The target was a YCII-related domain-containing protein from Mucor.

Target sequence: MTDKHHFMVVLHDYTDSGALDRRLSVRDKHLQGALKAESEGNLLVGGAILDNHESSKMKGSVLLLAAKSIEEIDDMIIQDPYYKAKVWEKWEVYPIKW

Starting nanobody, numbered sequentially along the chain: DVQLVESGGGLVQPGGSLRLSCAASESISKIRVMAWYRQGPGEQRELVAVITATGRTNYADSVKGRFTISRDNAKNMVYLLMSNLRPEDTAVYYCNRLNGEPWGQGTQVTVSS

Here is the predicted structure of the unmutated complex.
């Protein structure tokens, strides 16, 4: 039970005019996967990154994850509905202490 | 920086196949995600395929089912097997780490009857 580590992942959406619509169109599928990951103890916190709090237009995601490696995180990301639908363009992974 | 040299492009008829190669100057075993991109005439460079260090892959919808990305860490090579090629696949193809720089010269693929 101690072979997992904590990571913060910052994901950036594509910036084209259609990116937000693609995000909204697959959001339910994405959230189903997030709920499963949360129930398994792999997702601790998840949220949207906004352009600001006034317009609240989503432009990315922040995830706090428990995983064995960065490789597991990369594999998870490219299989996510947000990656498959061209919502997430790129991401950064930060090992963290919780 | 890793130097990347693309090769294997050429002129091919519609329905044909090509295998592109990407030779890296340094070990790619620690590069998390490798990718192929393409840029058609007057177009922006677009992501075509990605492969993670464990071999998981993802493809643009326009090439899914026709293209296969692979990597051989021992040989420092990344490949793109393209089948059932169409005229709209005509482009300069580039390999890189995902979202990486700098770019190599690429390799031209031309699909024409």
């Amino acid at each position: 039970m101690t072979d997992k580590h904590h990571f913060m992942v910052v994901l950036h959406d594509y910036t084209d005019s259609g990116a937000l619509d693609r995000r909204l169109s697959v959001r339910d599928k994405h959230l189903q996967g997030a709920l499963k990951a949360e129930s398994e103890g792999n997702l601790l916190v998840g949220g949207a990154i906004l352009d600001n709090h006034e317009s609240s237009k989503m432009k990315g995601s922040v995830l706090l994850l428990a995983a064995k490696s960065i490789e597991e995180i990369d594999d998870m990301i490219i299989q996510d509905p947000y990656y498959k639908a061209k919502v997430w363009e790129k991401w950064e992974v930060y090992p963290i202490k919780w | 920086d890793v130097q990347l040299v693309e090769s294997g492009g050429g002129l091919v008829q519609p329905g044909g196949s090509l295998r592109l190669s990407c030779a890296a100057s340094e070990s790619i075993s620690k590069i998390r995600v490798m990718a192929w991109y393409r840029q058609g005439p007057g177009e922006q460079r677009e992501l075509v395929a990605v492969i993670t260090a464990t071999g998981r892959t993802n493809y643009a919808d326009s090439v899914k089912g026709r293209f296969t990305i692979s990597r051989d860490n021992a040989k420092n090579m990344v490949y793109l097997l393209m089948s059932n090629l169409r005229p709209e696949d005509t482009a300069v193809y580039y390999c890189n780490r995902l979202n990486g720089e700098p770019w190599g010269q690429g390799t031209q693929v031309t699909v024409s009857s």

All structures and binding effects here are computed predictions, and only experiments could confirm them.

## Mutant 1: L98Y

Swapping the binder's CDR3 Leu98 for tyrosine left the modelled interface about level with the starting design. Leucine packed against target Trp91. Tyrosine kept that contact, reached target Glu89 and hydrogen-bonded to its backbone. The contacts did not explain why these additions brought no gain, and the starting design remained the incumbent, or best so far.

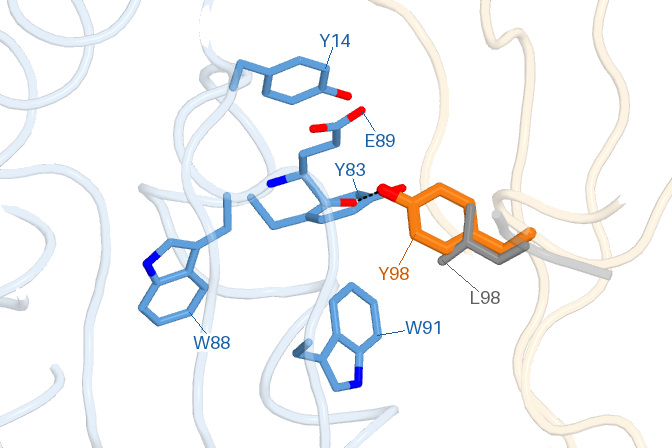
L98Y, with the old side chain in gray, the new one in orange, and target residues including Glu89 and Trp91 in blue. Each close-up shows one of several predicted models, with close polar atoms joined by dashes; only those that persist from model to model count as bonds in the text.

## Mutant 2: N99L

With N99L, one position along CDR3, the modelled interface deteriorated sharply. Asn99 had only grazed target Glu89 and Lys90, yet the leucine mutant could not be placed on the target with confidence. A greasy side chain may have suited those charged neighbours poorly, but such light contact did not account for so large a loss.

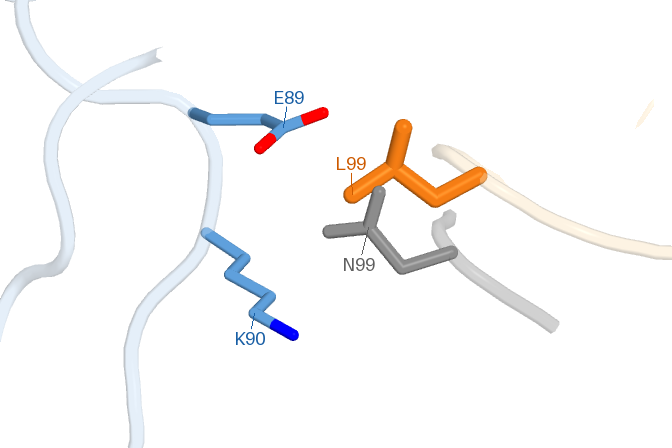
N99L beside target Glu89 and Lys90.

## Mutant 3: R32K

The CDR1 swap R32K caused a large deterioration of the modelled interface. Arg32 had lain against target Ile70 and Asp74, forming a salt bridge with the latter, whereas lysine gave no reliable binding geometry. Since the positive charge was retained, arginine's reach or its flat guanidinium group, which can donate several hydrogen bonds, probably mattered too.

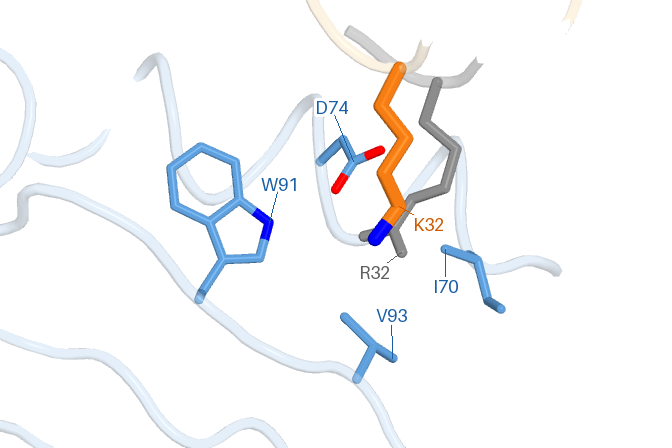
R32K with target Ile70, Asp74, Trp91 and Val93.

## Mutant 4: N99P

Proline replaced the binder's Asn99, and the modelled interface deteriorated badly. The incumbent's light touch on target Glu89 and Lys90 gave way to an uncertain placement of the nanobody. Proline restricts the backbone and removes its amide hydrogen, so it may have disturbed the shape of CDR3.

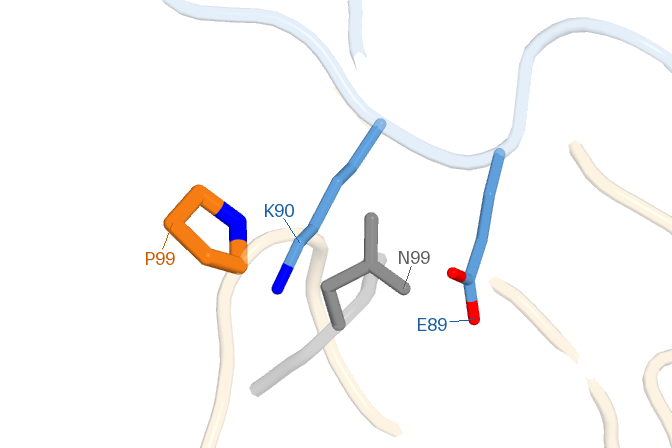
N99P laid onto the incumbent's pose, near target Glu89 and Lys90.

## Mutant 5: N99G

The modelled interface deteriorated greatly with N99G. Glycine removed the binder side chain next to target Glu89 and Lys90, and no dependable complex emerged. Crowding could hardly be blamed here, which suggested that asparagine contributed something of its own, perhaps support for the loop.

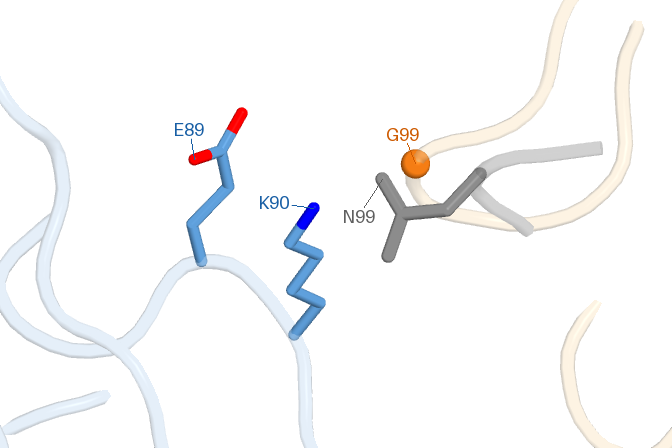
N99G next to target Glu89 and Lys90.

## Mutant 6: T52N

In CDR2, T52N made the modelled interface deteriorate severely. Thr52 had nestled against Asp74, Asp75 and Ile78 on a target helix and hydrogen-bonded to Asp75. The mutant's position on the target was unresolved. Asparagine is also polar, but it presumably could not reproduce threonine's compact pairing of a hydroxyl for bonding and a methyl for packing.

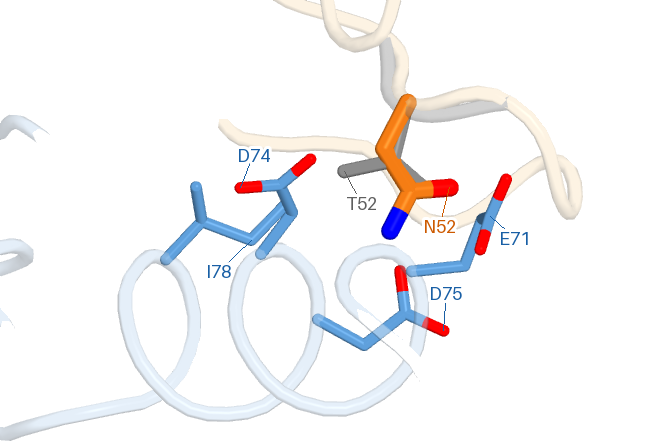
T52N superimposed on the incumbent's pose, with target Glu71, Asp74, Asp75 and Ile78.

## Mutant 7: R32V

Putting valine in place of the binder's Arg32 brought a steep deterioration in the modelled interface. There was no trustworthy pose from which to read new contacts. Although valine might suit target Ile70 chemically, it is short and uncharged, and losing the salt bridge to target Asp74 was a likely part of the cost.

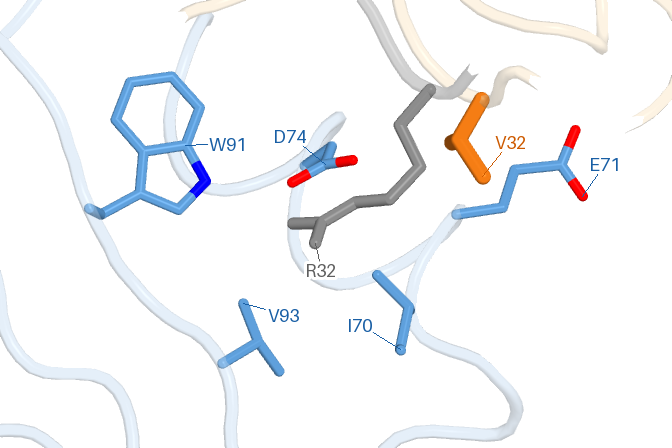
R32V among target residues including Ile70, Glu71 and Asp74.

## Mutant 8: R32Y

When the binder's Arg32 became tyrosine, the modelled interface deteriorated heavily, and the nanobody's orientation became uncertain. Tyrosine offers a flat surface and a hydrogen-bonding tip, but its rigid, neutral ring apparently could not stand in for a long cationic side chain across target Ile70 and Asp74.

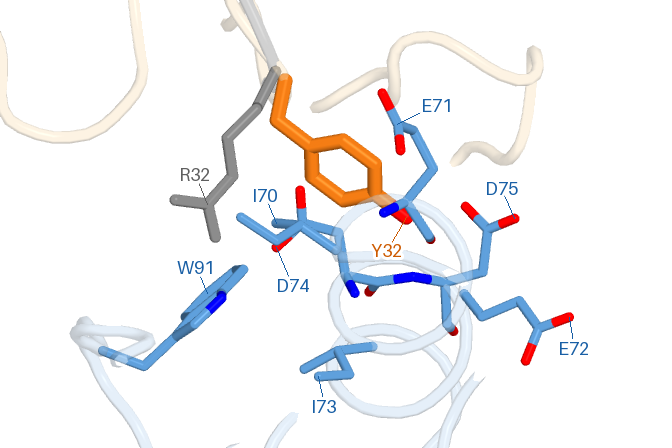
R32Y overlaid on the incumbent's pose, with target residues including Ile70, Asp74 and Trp91.

## Mutant 9: V33Y

V33Y, also in CDR1, led to a major deterioration of the modelled interface. Val33 had packed against target Asp74 on the helix and Trp91 on a strand. With tyrosine, no convincing arrangement was found, possibly because a space that fitted valine had no room for an aromatic ring.

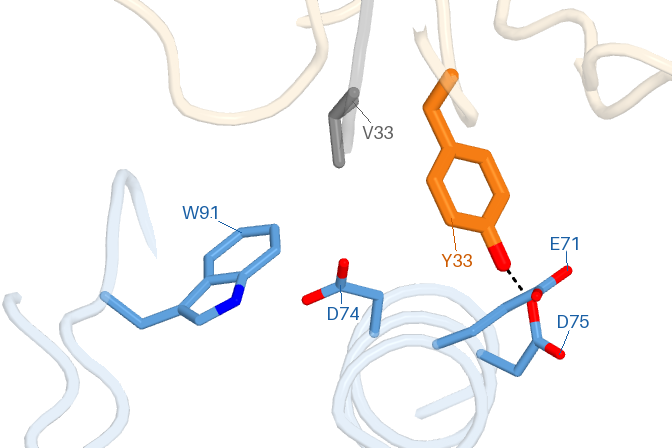
V33Y with target Glu71, Asp74, Asp75 and Trp91.

## Mutant 10: R32P

The modelled interface deteriorated drastically on swapping binder Arg32 for proline, and the mutant lacked a well-defined pose. Proline had neither the charge to pair with target Asp74 nor the long side chain that had covered Ile70. It may also have strained the CDR1 backbone.

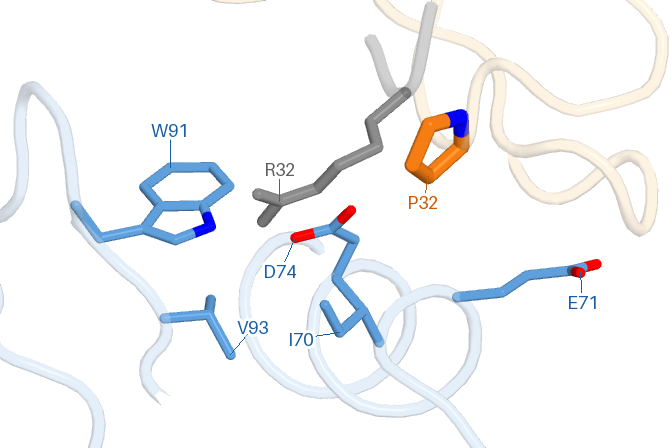
R32P near target Ile70, Glu71, Asp74, Trp91 and Val93.

## Mutant 11: N99I

Isoleucine at binder position 99 made the modelled interface deteriorate by a wide margin. Where asparagine had skimmed target Glu89 and Lys90, the new contacts could not be assigned reliably. Isoleucine branches closer to the backbone than leucine does, but neither hydrophobic shape was tolerated.

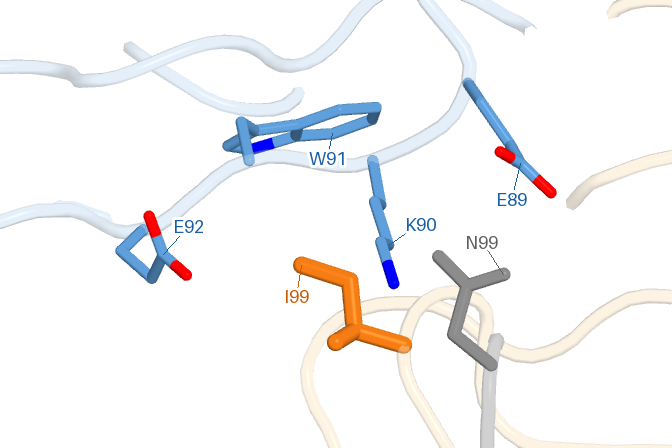
N99I alongside target Glu89, Lys90, Trp91 and Glu92.

## Mutant 12: N99S

After the CDR3 swap N99S, the modelled interface deteriorated sharply. Serine kept a small polar group at the position facing target Glu89 and Lys90, but the complex was still poorly defined. Polarity alone therefore seemed insufficient. Asparagine's particular geometry may have been needed, though its faint contacts did not show why.

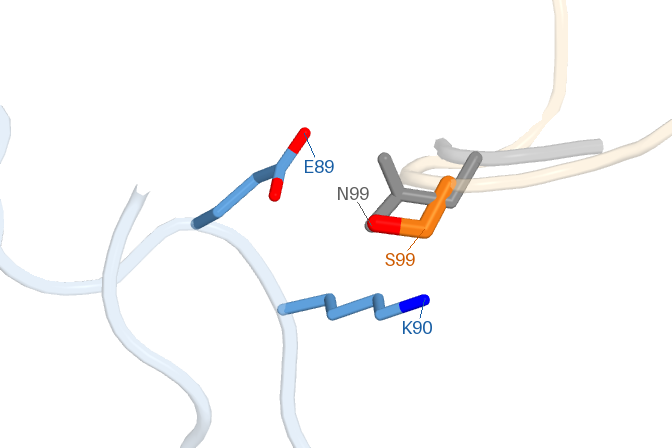
N99S with target Glu89 and Lys90.

## Mutant 13: R56G

Replacing CDR2 Arg56 with glycine improved the modelled interface. Arginine had packed against target Asp75 and Ile78, while glycine scarcely reached either, so the gain came despite less contact at this position. One possible reading was that arginine's bulky end hindered the seating of CDR2 on the helix. R56G was carried forward as the new incumbent.

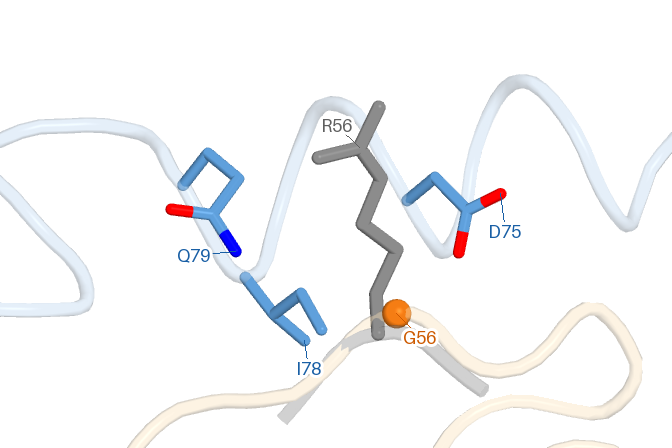
R56G beside target Asp75, Ile78 and Gln79.

## Mutant 14: N58I

Added to the R56G incumbent, the CDR2 swap N58I made the modelled interface deteriorate. Asn58 had hydrogen-bonded to the backbone of target Ile78 and packed against Ile78 and Tyr83. Isoleucine kept that packing and reached target Lys84, but its side chain could not make the hydrogen bond. Binder Val50 also lost its contact with Ile78, and together these losses probably outweighed the added packing.

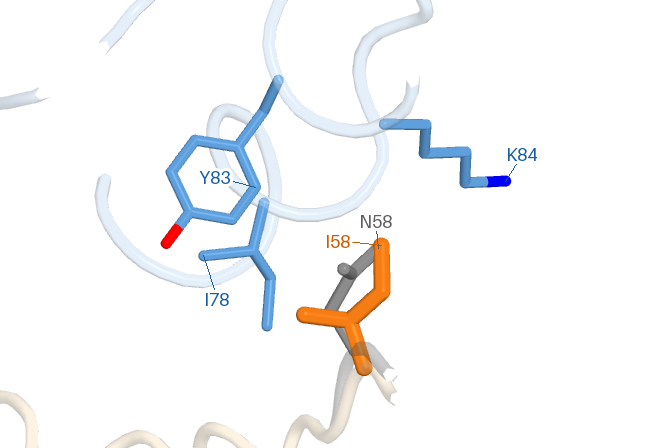
N58I with target Ile78, Tyr83 and Lys84.

## Mutant 15: N58Y

With N58Y, the modelled interface held roughly steady. The binder's new tyrosine rested against target Tyr83 and Lys84 but gave up both the hydrogen bond and the packing with Ile78, and binder Val50 again lost touch with that residue. The broad ring may have compensated in a way isoleucine could not. The swap was not kept.

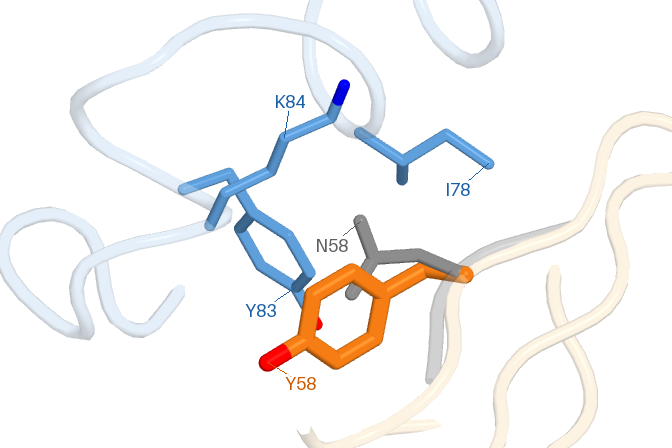
N58Y near target Ile78, Tyr83 and Lys84.

## Mutant 16: N58T

The modelled interface improved when binder Asn58 became threonine. Like asparagine, threonine hydrogen-bonded to the backbone of target Ile78 and packed against Ile78 and Tyr83. The unchanged partners did not explain the gain, although a shorter, less flexible side chain may have made the same interactions more easily. The incumbent became R56G+N58T.

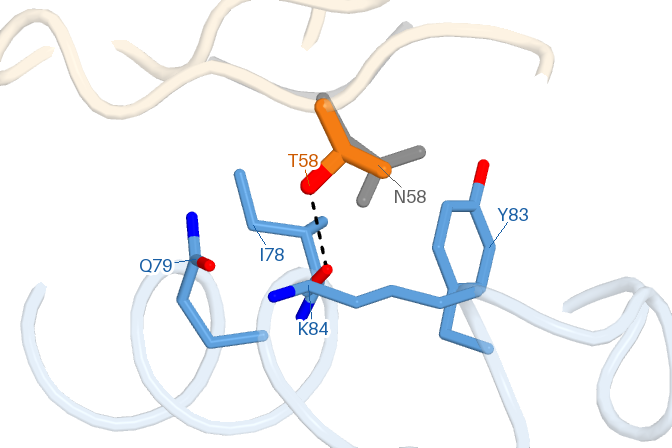
N58T with target Ile78, Gln79, Tyr83 and Lys84.

## Mutant 17: G56K

G56K, made in CDR2 of the R56G+N58T incumbent, improved the modelled interface. Glycine had only brushed target Asp75 and Ile78, whereas lysine packed against Asp75. A hydrogen bond from the backbone of binder Thr57 to target Gln79 was lost along the way.

Lysine's charge plausibly suited this acidic stretch of helix, although no salt bridge was seen, and its slimmer tip may have fitted where arginine's was awkward. That comparison was indirect, since arginine was never tried alongside Thr58. Lys56 and Thr58 were both carried forward.

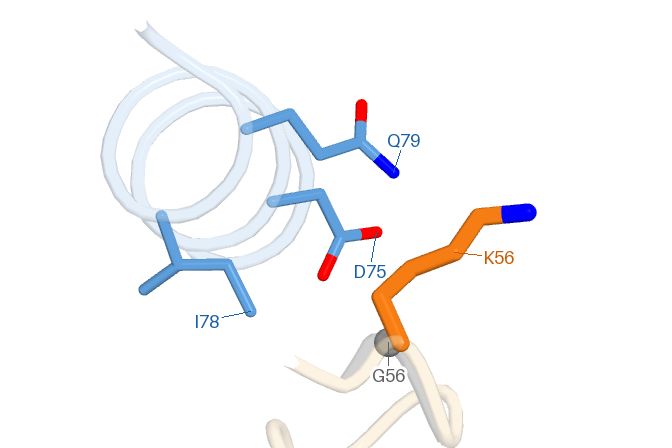
G56K next to target Asp75, Ile78 and Gln79.

## Mutant 18: T58I

Exchanging the incumbent's Thr58 for isoleucine made the modelled interface deteriorate severely. In this background, threonine packed against target Ile78, Tyr83 and Lys84 and hydrogen-bonded to the Ile78 backbone, while the mutant could not be positioned reliably. Both side chains are beta-branched, so the loss pointed to threonine's hydroxyl, its smaller size, or both.

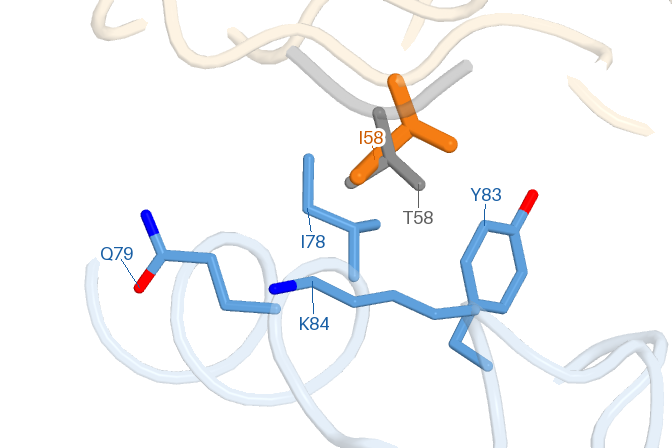
T58I among target Ile78, Gln79, Tyr83 and Lys84.

## Mutant 19: R32Y

R32Y was tried again, now alongside Lys56 and Thr58, and the modelled interface deteriorated greatly. Binder Arg32 had still been packing against target Ile70 and Asp74 and forming its salt bridge, and tyrosine once more left the complex unresolved. The CDR2 changes had apparently not eased the dependence on this arginine.

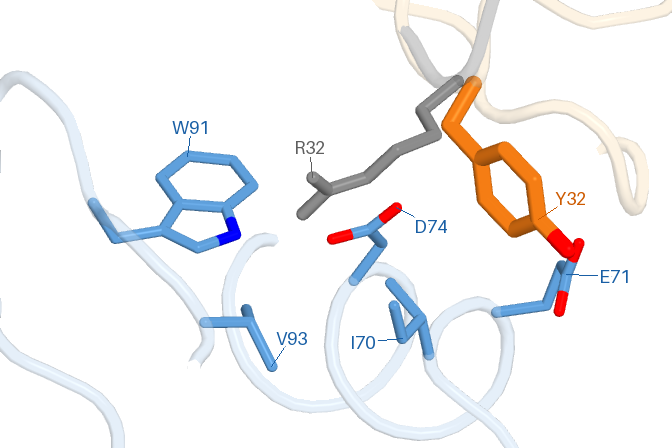
R32Y laid onto the incumbent's pose, with target Ile70, Glu71, Asp74, Trp91 and Val93.

## The final design and what the predictions favored

The best design overall was mutant 17, or R56K+N58T relative to the starting nanobody. Its modelled interface was greatly improved over the start and was predicted with confidence.

Final sequence: DVQLVESGGGLVQPGGSLRLSCAASESISKIRVMAWYRQGPGEQRELVAVITATGKTTYADSVKGRFTISRDNAKNMVYLLMSNLRPEDTAVYYCNRLNGEPWGQGTQVTVSS

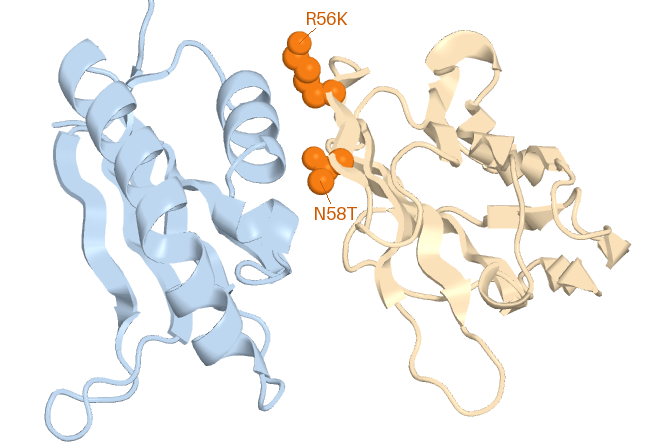
The final complex, with the target in pale blue, the binder in pale orange and the side chains changed by R56K+N58T as orange spheres.

The predictions favored a binder that met the target's acidic helix, around Glu71, Asp74 and Asp75, with positive charges and hydroxyls while packing against the nearby Ile70, Ile78, Tyr83 and Trp91. In CDR1, that meant arginine at 32 for the salt bridge to target Asp74, where even lysine was no substitute, and a compact valine at 33 against Asp74 and Trp91.

In CDR2, the preferred design used threonines: Thr52 and Thr54 hydrogen-bonded to target Asp75, and Thr58 to the backbone of target Ile78. Position 56 did best with lysine resting against Asp75. Binder Val50 covered target Ile78 and Tyr83, and the binder's framework Glu46 formed a salt bridge with target Lys86. Glu46, Val50 and Thr54 were never varied, so their importance went untested.

In CDR3, leucine and tyrosine served about equally at 98 against target Trp91. Asparagine at 99 was strongly favored over every replacement tried, and in the final model it hydrogen-bonded to the backbone of target Glu89.

The predictions argued against replacing binder Arg32 or Asn99, and against tyrosine at 33, asparagine at 52 or isoleucine at 58. They also cautioned against judging a position by how much it touched, since the well-packed Arg56 was better replaced and the barely engaged Asn99 was best left alone.